Q: What is the target?

A: Large ribosomal subunit protein uL29 from Buchnera aphidicola subsp. Acyrthosiphon pisum.

Q: The target sequence is: MKALVGFRKKNKKDLYTELLQLLREQFNLRMQSVSGKLKQPHLLRKVRRNIAQVKTLLDSKEEIK

The starting antibody Fv is: VH: QVQLVQSGAEVKKPGSSVKVSCKASGGTFSRSHISWVRQAPGQGLEWMGWILPYLDVTNYAQKFQGRVIITADESSNTAYMELNSLKSEDTAVYYCAKSGGGSSDWEELILNMLAAIWGQGTMVTVSS VL: DIVLTQTPLSLPVSLGDQASISCRSSQSLDFGPPYTFLHWYLQKPGQSPKLLIYKGSNRDSGVPDRFSGSGSGTDFTLKISRVEAEDLGVYFCSQSTPFTPITFGAGTKLELK

Predicted structure:
Amino acid sequence: MKALVGFRKKNKKDLYTELLQLLREQFNLRMQSVSGKLKQPHLLRKVRRNIAQVKTLLDSKEEIK
Amino acid sequence: QVQLVQSGAEVKKPGSSVKVSCKASGGTFSRSHISWVRQAPGQGLEWMGWILPYLDVTNYAQKFQGRVIITADESSNTAYMELNSLKSEDTAVYYCAKSGGGSSDWEELILNMLAAIWGQGTMVTVSS
Amino acid sequence: DIVLTQTPLSLPVSLGDQASISCRSSQSLDFGPPYTFLHWYLQKPGQSPKLLIYKGSNRDSGVPDRFSGSGSGTDFTLKISRVEAEDLGVYFCSQSTPFTPITFGAGTKLELK
């Protein structure tokens, strides 16, 4: 909810950039988890939630200008 | 069934600009990464940049930043690559390439930025 | 930029031979299955590149099963079990790691002895 409010202010290009950053973070956390080195497993859930919020906003933005 | 058809060969003078078109038929256009890749004679492949038409988002290779403009027209399913301030070293075949196996899922789209479908290529010759 | 080093640069063969082409990356292209960002293309003379293998080991639609890809981390291999005349040309590896510029290997020319 709180992160969604911040994301709603971004245009489509900034949301895409945010999605790329979140996906990079997710991959890094997944690699840590697979190797048994993930110290804070709640971070993976948090990044997944933020990714879902950004995807939803990208799907809802219809303006191309 | 997906095809990318590019505009014809061009001969250009140094200092001028060229704009190559790439029309997609079949498959998705808007939620696809359209890349431009060039190949100088006898040389390897060099990525120039891509566009995601749905969002009008571009990403350019650092070497071409400031000289290349990639655009898209969703009404005609056509991407364009404009290269400015041409030099003889820009003589190459220019390809457009599209991500294939497209998905409406953004994560899958980003992970599948590979150049799966290629246009036939456009020869651009820069000579005085 | 991620550098891809192909070996050999030229691979002379007889029809029916097995061929093996190596691609080594300056950085890992493997983030655990299914996140492998190494791909293989064939470019025949006068043609555009065609995708053969994506994500390390997956054959693209219509690619014969004599083509196989393997490897992980930084080391990847393309094998052709029985070379046919239609297989001649230049093979490129490519990487599409998100958040990085797309790059290509220099190519391996598969040619008749």

Where is the site?

A: On a mostly helical surface, where Tyr16, Leu19, Leu20, Leu23, Phe27 and Leu58 lie among charged residues such as Lys55, Asp59 and Glu62. Antibody residues are marked HC (heavy chain) or LC (light chain), numbered sequentially along each chain; unmarked residues are the target's. All structures and mutation effects here come from computation, not measurement.

Q: Taking the starting design as the reference, what does HC Ile110Leu do?

A: Predicted binding is unchanged, so the reference stays. This CDR-H3 position keeps Tyr16, Leu19 and Leu20 but loses Leu23, while LC Pro98 reaches Phe27. A similar hydrophobic side chain seems to serve.

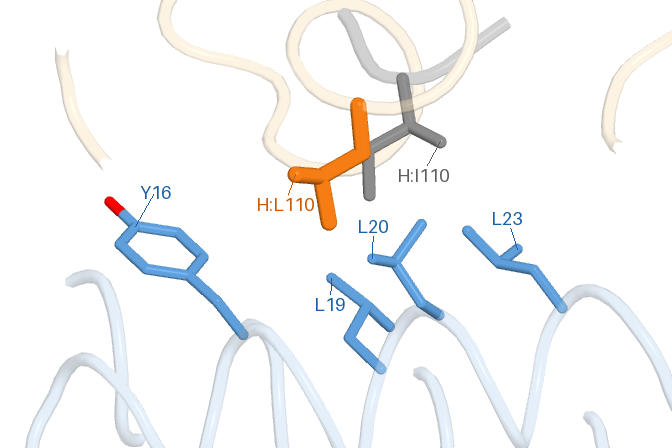
HC Ile110Leu near Tyr16, Leu19, Leu20 and Leu23, with the old side chain gray, the new orange and the target blue. Throughout, dashed lines are the polar contacts of just the one model drawn; a bond that most other predictions lack is treated as absent in the text.

Q: And HC Trp106Arg with LC Phe99Asp?

A: The variant is predicted to bind about as tightly, and is dropped. Two aromatics give up leucine contacts for salt bridges: HC Arg106 with Asp59 and Glu62, LC Asp99 with Arg24. The antibody repositions, and charge pairing may offset the lost packing.

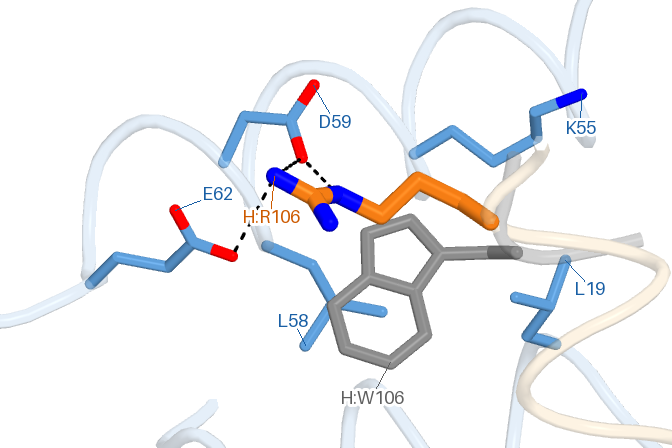
HC Trp106Arg with Leu19, Lys55, Leu58, Asp59 and Glu62.

Q: What about HC Tyr54Phe in CDR-H2?

A: It leaves predicted binding level and is not kept. A backbone hydrogen bond to Lys12 disappears and the phenylalanine finds no lasting partner, suggesting that the tyrosine contributes little.

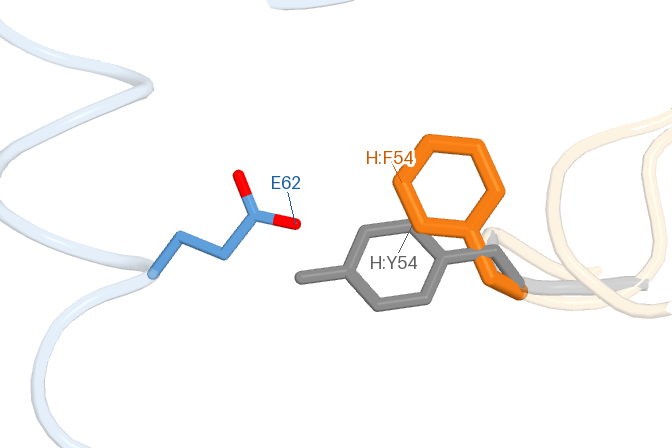
HC Tyr54Phe near Glu62, with the old binder overlaid on the new pose.

Q: HC Asp105Gln, LC Gly32Asn and LC Tyr35Lys together?

A: No real change is predicted, and the reference stands. HC 105 loses its Lys55 salt bridge and LC 35 leaves Arg30, but LC Asn32 hydrogen-bonds to that arginine as the antibody resettles, perhaps compensating.

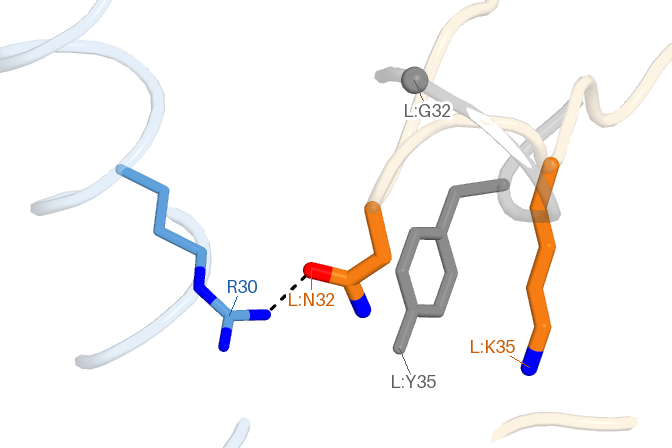
LC Gly32Asn and LC Tyr35Lys beside Arg30.

Q: How about HC Leu52Ser, HC Tyr54Met and LC Phe31Ile?

A: Predicted affinity is similar, so none is retained. HC 52 lets go of Tyr16, HC 54 trades Lys12 for Glu62, and LC 31 adds Phe27 and Arg30 to its Met31 contact. Gains and losses may cancel.

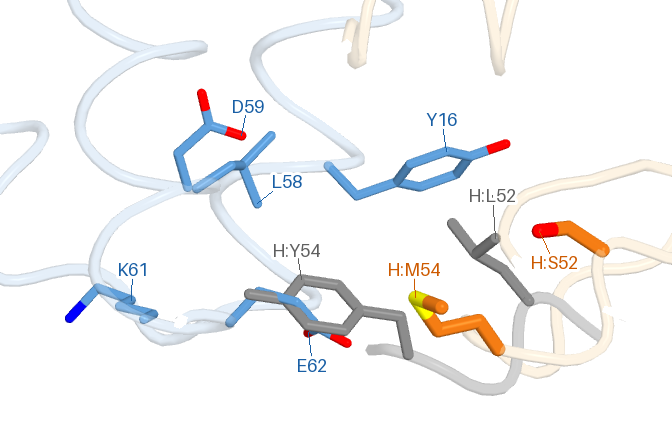
HC Tyr54Met and HC Leu52Ser with Tyr16, Leu58 and Glu62.

Q: What does HC Trp106Ile do?

A: It is predicted to bind much like the reference, which stays. Isoleucine holds Leu19 and Lys55, but loses Leu58 and cannot hydrogen-bond to Asp59. These losses appear tolerable here.

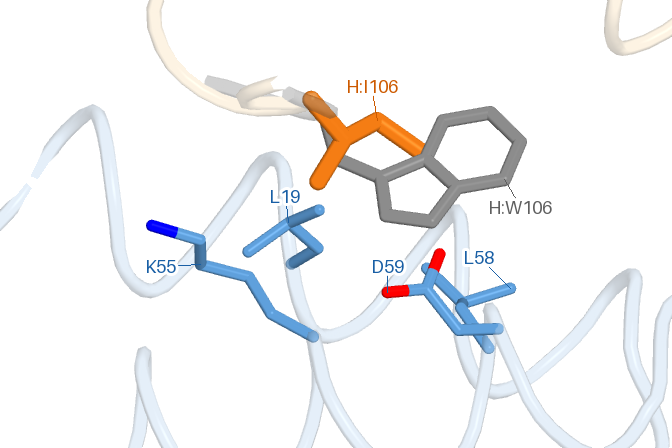
HC Trp106Ile with Leu19, Lys55, Leu58 and Asp59.

Q: And HC Glu107Gln?

A: The prediction holds steady, and the mutation is set aside. Neutral glutamine still rests against Leu23 but loses the Lys55 salt bridge and Gln26 hydrogen bond, so the charge seems dispensable.

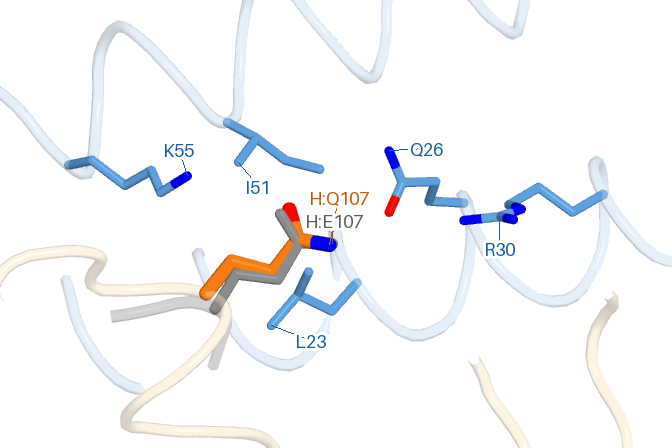
HC Glu107Gln with Leu23, Gln26 and Lys55.

Q: HC Leu109Ile with HC Ala115Leu?

A: This variant is predicted to bind more tightly and becomes the reference. Neither CDR-H3 position engages the target before or after, and HC Trp106 actually loses Leu19 and Lys55. The contacts do not explain the gain; altered loop shape is one possibility.

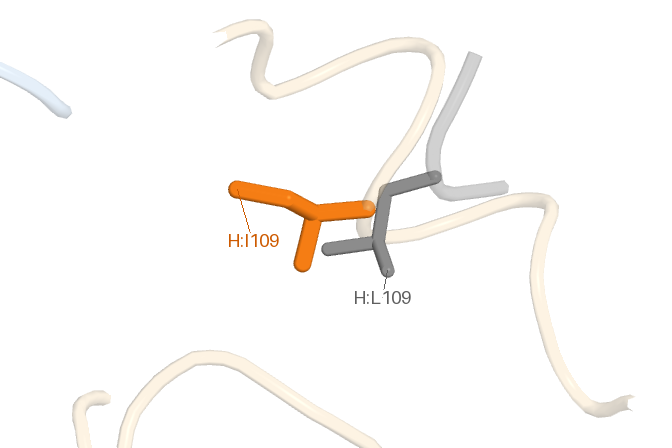
HC Leu109Ile, with no target residue close enough to draw.

Q: What about HC Arg31Ser, HC Leu55Ala and HC Leu111Ile?

A: Weaker binding is predicted, so all are discarded. HC 31 loses a faint contact with Asp59, HC Ala55 keeps Tyr16 but no longer reaches Lys12 or Leu58, and HC 111 leaves Leu23. The HC Asp56 salt bridge to Lys13 also goes. Reduced packing is a plausible cause, though no single mutation can be blamed.

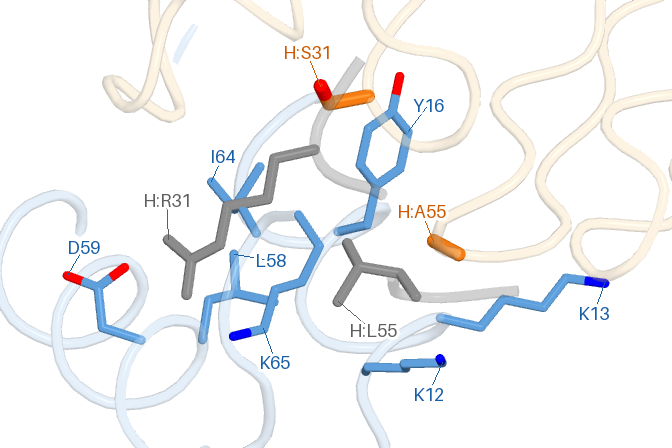
HC Leu55Ala and HC Arg31Ser with Lys12, Tyr16, Leu58 and Asp59.

Q: And HC Glu107Thr?

A: It is predicted to bind more tightly, making it the reference. Threonine keeps Leu23 and replaces the Lys55 salt bridge with a hydrogen bond. Since glutamine brought no gain earlier, a short side chain offering both methyl and hydroxyl probably matters more than charge removal.

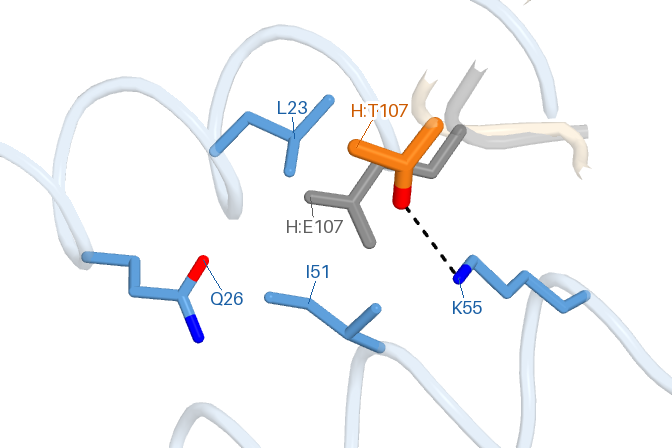
HC Glu107Thr with Leu23, Gln26, Ile51 and Lys55.

Q: What does HC Tyr54Ser do?

A: Tighter binding is predicted, and the serine is carried forward. Tyrosine only grazed Lys12, Leu58 and Lys65; serine hydrogen-bonds to Glu62, which HC Trp106 now also contacts. A small donor may suit this carboxylate in a way phenylalanine and methionine could not.

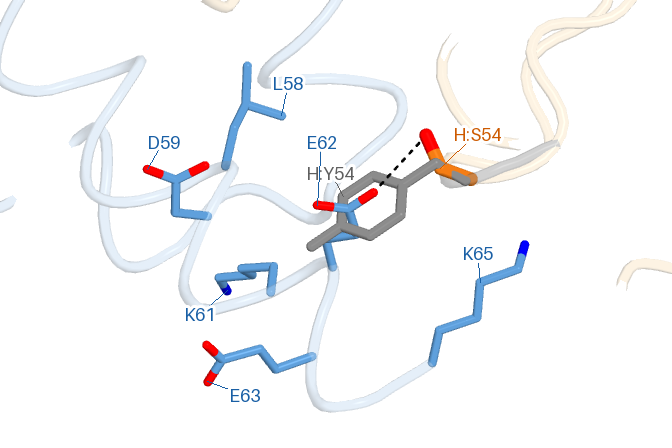
HC Tyr54Ser with Leu58, Asp59, Glu62 and Lys65.

Q: LC Phe31Tyr in CDR-L1?

A: It makes no difference to predicted binding and is left out. Either ring lies against Phe27, and the added hydroxyl finds no target partner.

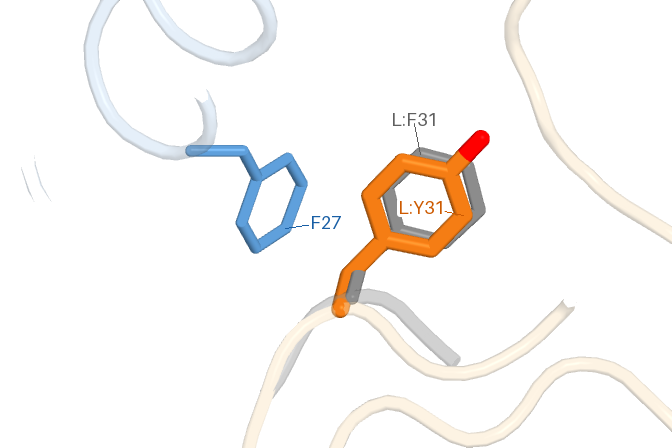
LC Phe31Tyr beside Phe27.

Q: And LC Gly56Ala?

A: Predicted binding stays level, as does the reference. This CDR-L2 position is off the interface with either residue.

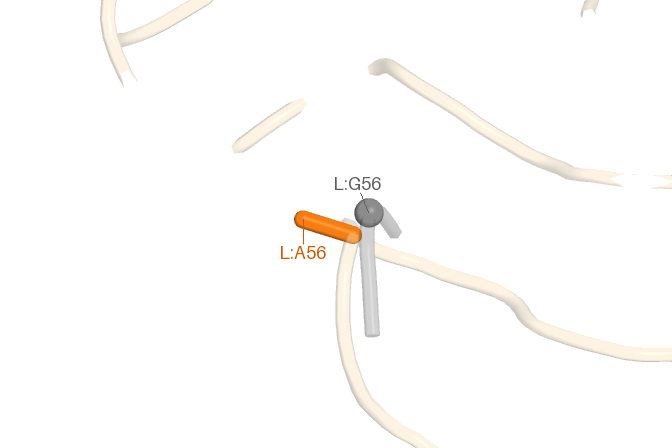
LC Gly56Ala, with no target residue within drawing range.

Q: What does HC Trp106Ile do on the current reference?

A: Now it is predicted to bind far more weakly, and is rejected. Tryptophan spans Lys55, Leu58 and Glu62 and hydrogen-bonds to Asp59, whereas isoleucine reaches only Leu19 and Lys55. The HC Arg31 salt bridge to Asp59 also breaks. The mutation was neutral earlier, so the interface seems to have grown dependent on the indole.

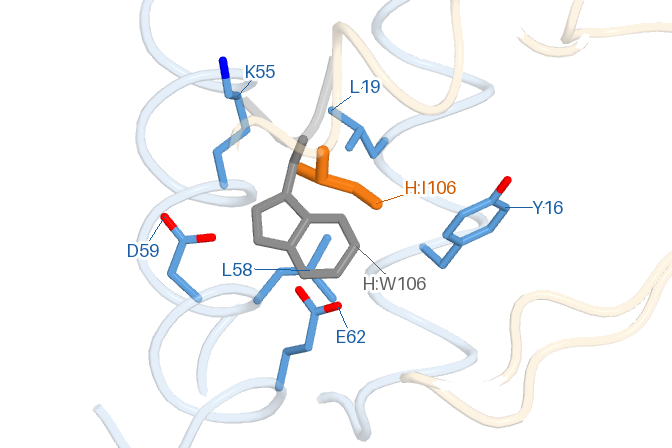
HC Trp106Ile with Leu19, Lys55, Leu58, Asp59 and Glu62.

Q: How about HC Ile110Thr?

A: The variant is predicted to bind much more weakly, so isoleucine stays. Threonine keeps Tyr16 and exchanges Leu19 for Leu20 and Leu23, while HC Ser54 loses packing with Glu62. Given that leucine was tolerated, placing a hydroxyl in this hydrophobic patch is the likely cost.

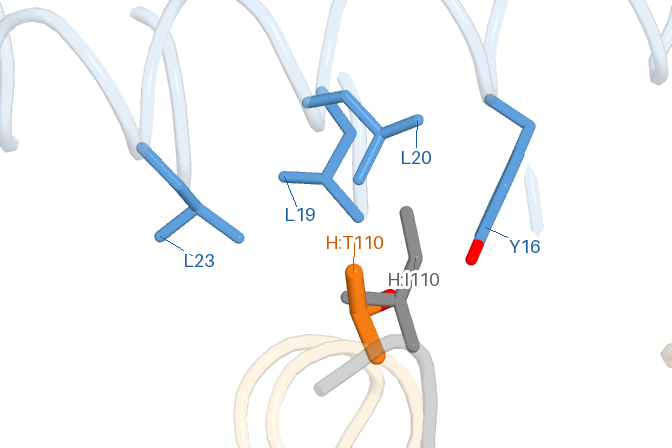
HC Ile110Thr among Tyr16, Leu19, Leu20 and Leu23.

Q: HC Met113Pro, LC Phe31Tyr and LC Thr97Asp together?

A: They are predicted to bind more tightly and form the new reference. HC 113 loses a marginal Tyr16 contact, LC 97 stays off the target, and LC 31 keeps Phe27. HC Ser54 gains a backbone hydrogen bond to Lys12. LC Phe31Tyr alone was neutral, so the other mutations or the combination presumably act indirectly.

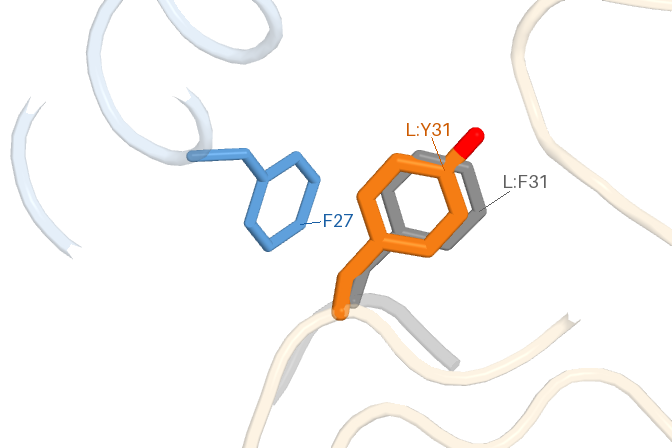
LC Phe31Tyr next to Phe27.

Q: And LC Thr36Ile?

A: Predicted affinity is about the same, and it is not adopted. Neither residue engages the target, although neighboring LC Tyr35 gains contact with Arg30.

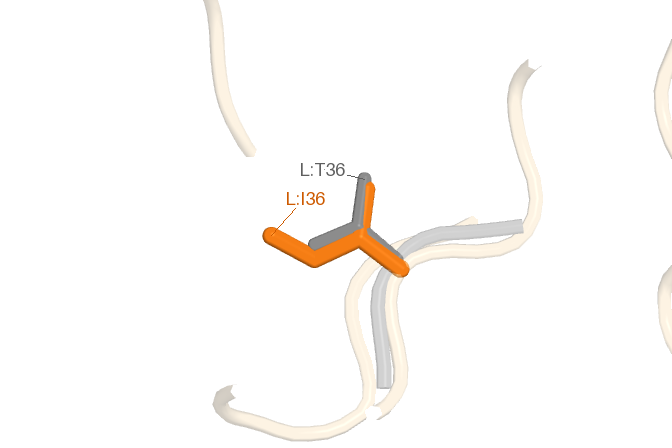
LC Thr36Ile, with no target residue near enough to show.

Q: What about HC Glu108Asp with LC Thr36Ile?

A: The pair is predicted to bind like the reference, which remains. Neither position holds onto the target before or after.

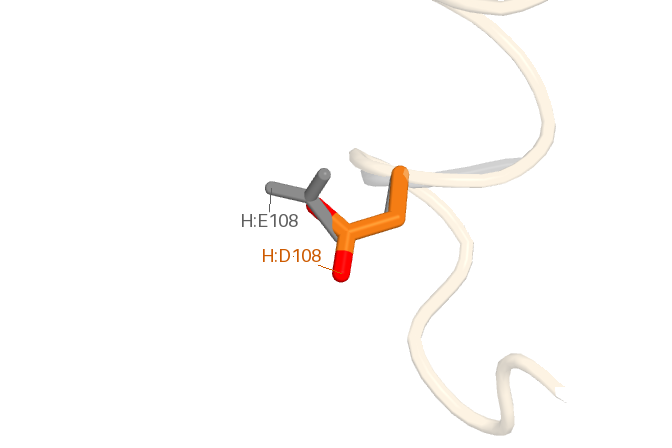
HC Glu108Asp, with no target residue close enough to draw.

Q: Which design is best overall?

A: The one carrying HC Tyr54Ser, HC Glu107Thr, HC Leu109Ile, HC Met113Pro, HC Ala115Leu, LC Phe31Tyr and LC Thr97Asp. It is predicted to bind far more tightly than the start, with a confidently modelled interface.

Its sequence is: VH: QVQLVQSGAEVKKPGSSVKVSCKASGGTFSRSHISWVRQAPGQGLEWMGWILPSLDVTNYAQKFQGRVIITADESSNTAYMELNSLKSEDTAVYYCAKSGGGSSDWTEIILNPLLAIWGQGTMVTVSS VL: DIVLTQTPLSLPVSLGDQASISCRSSQSLDYGPPYTFLHWYLQKPGQSPKLLIYKGSNRDSGVPDRFSGSGSGTDFTLKISRVEAEDLGVYFCSQSDPFTPITFGAGTKLELK

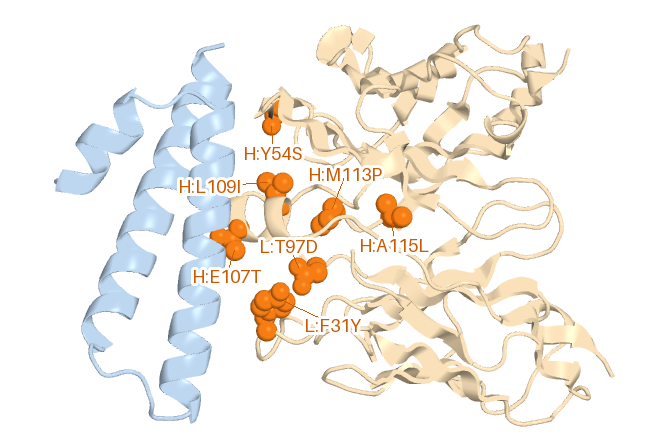
The final complex, with the target pale blue, the binder pale orange and the changed side chains as orange spheres.

Q: What does this target want from a binder?

A: The predictions favor hydrophobic cover with polar partners alongside. HC Ile110 covers Tyr16 and Leu19, HC Leu55 reaches Tyr16 and Leu58, and HC Leu111 meets Leu23 and Phe27. LC Tyr31, LC Tyr35 and LC Phe99 gather around Phe27.

They also favor tryptophan at HC 106, contacting Leu58 and hydrogen-bonding to Asp59, and small hydroxyl residues at HC 54 for Glu62 and HC 107 for Lys55. Salt bridges join HC Arg31 to Asp59 and Glu62, HC Asp56 to Lys13, and HC Asp105 to Lys55, though their individual worth is untested.

They argue against a polar residue at HC 110, changing HC 31, 55 and 111 together to serine, alanine and isoleucine, and shrinking HC Trp106 once the surrounding interface has been refined.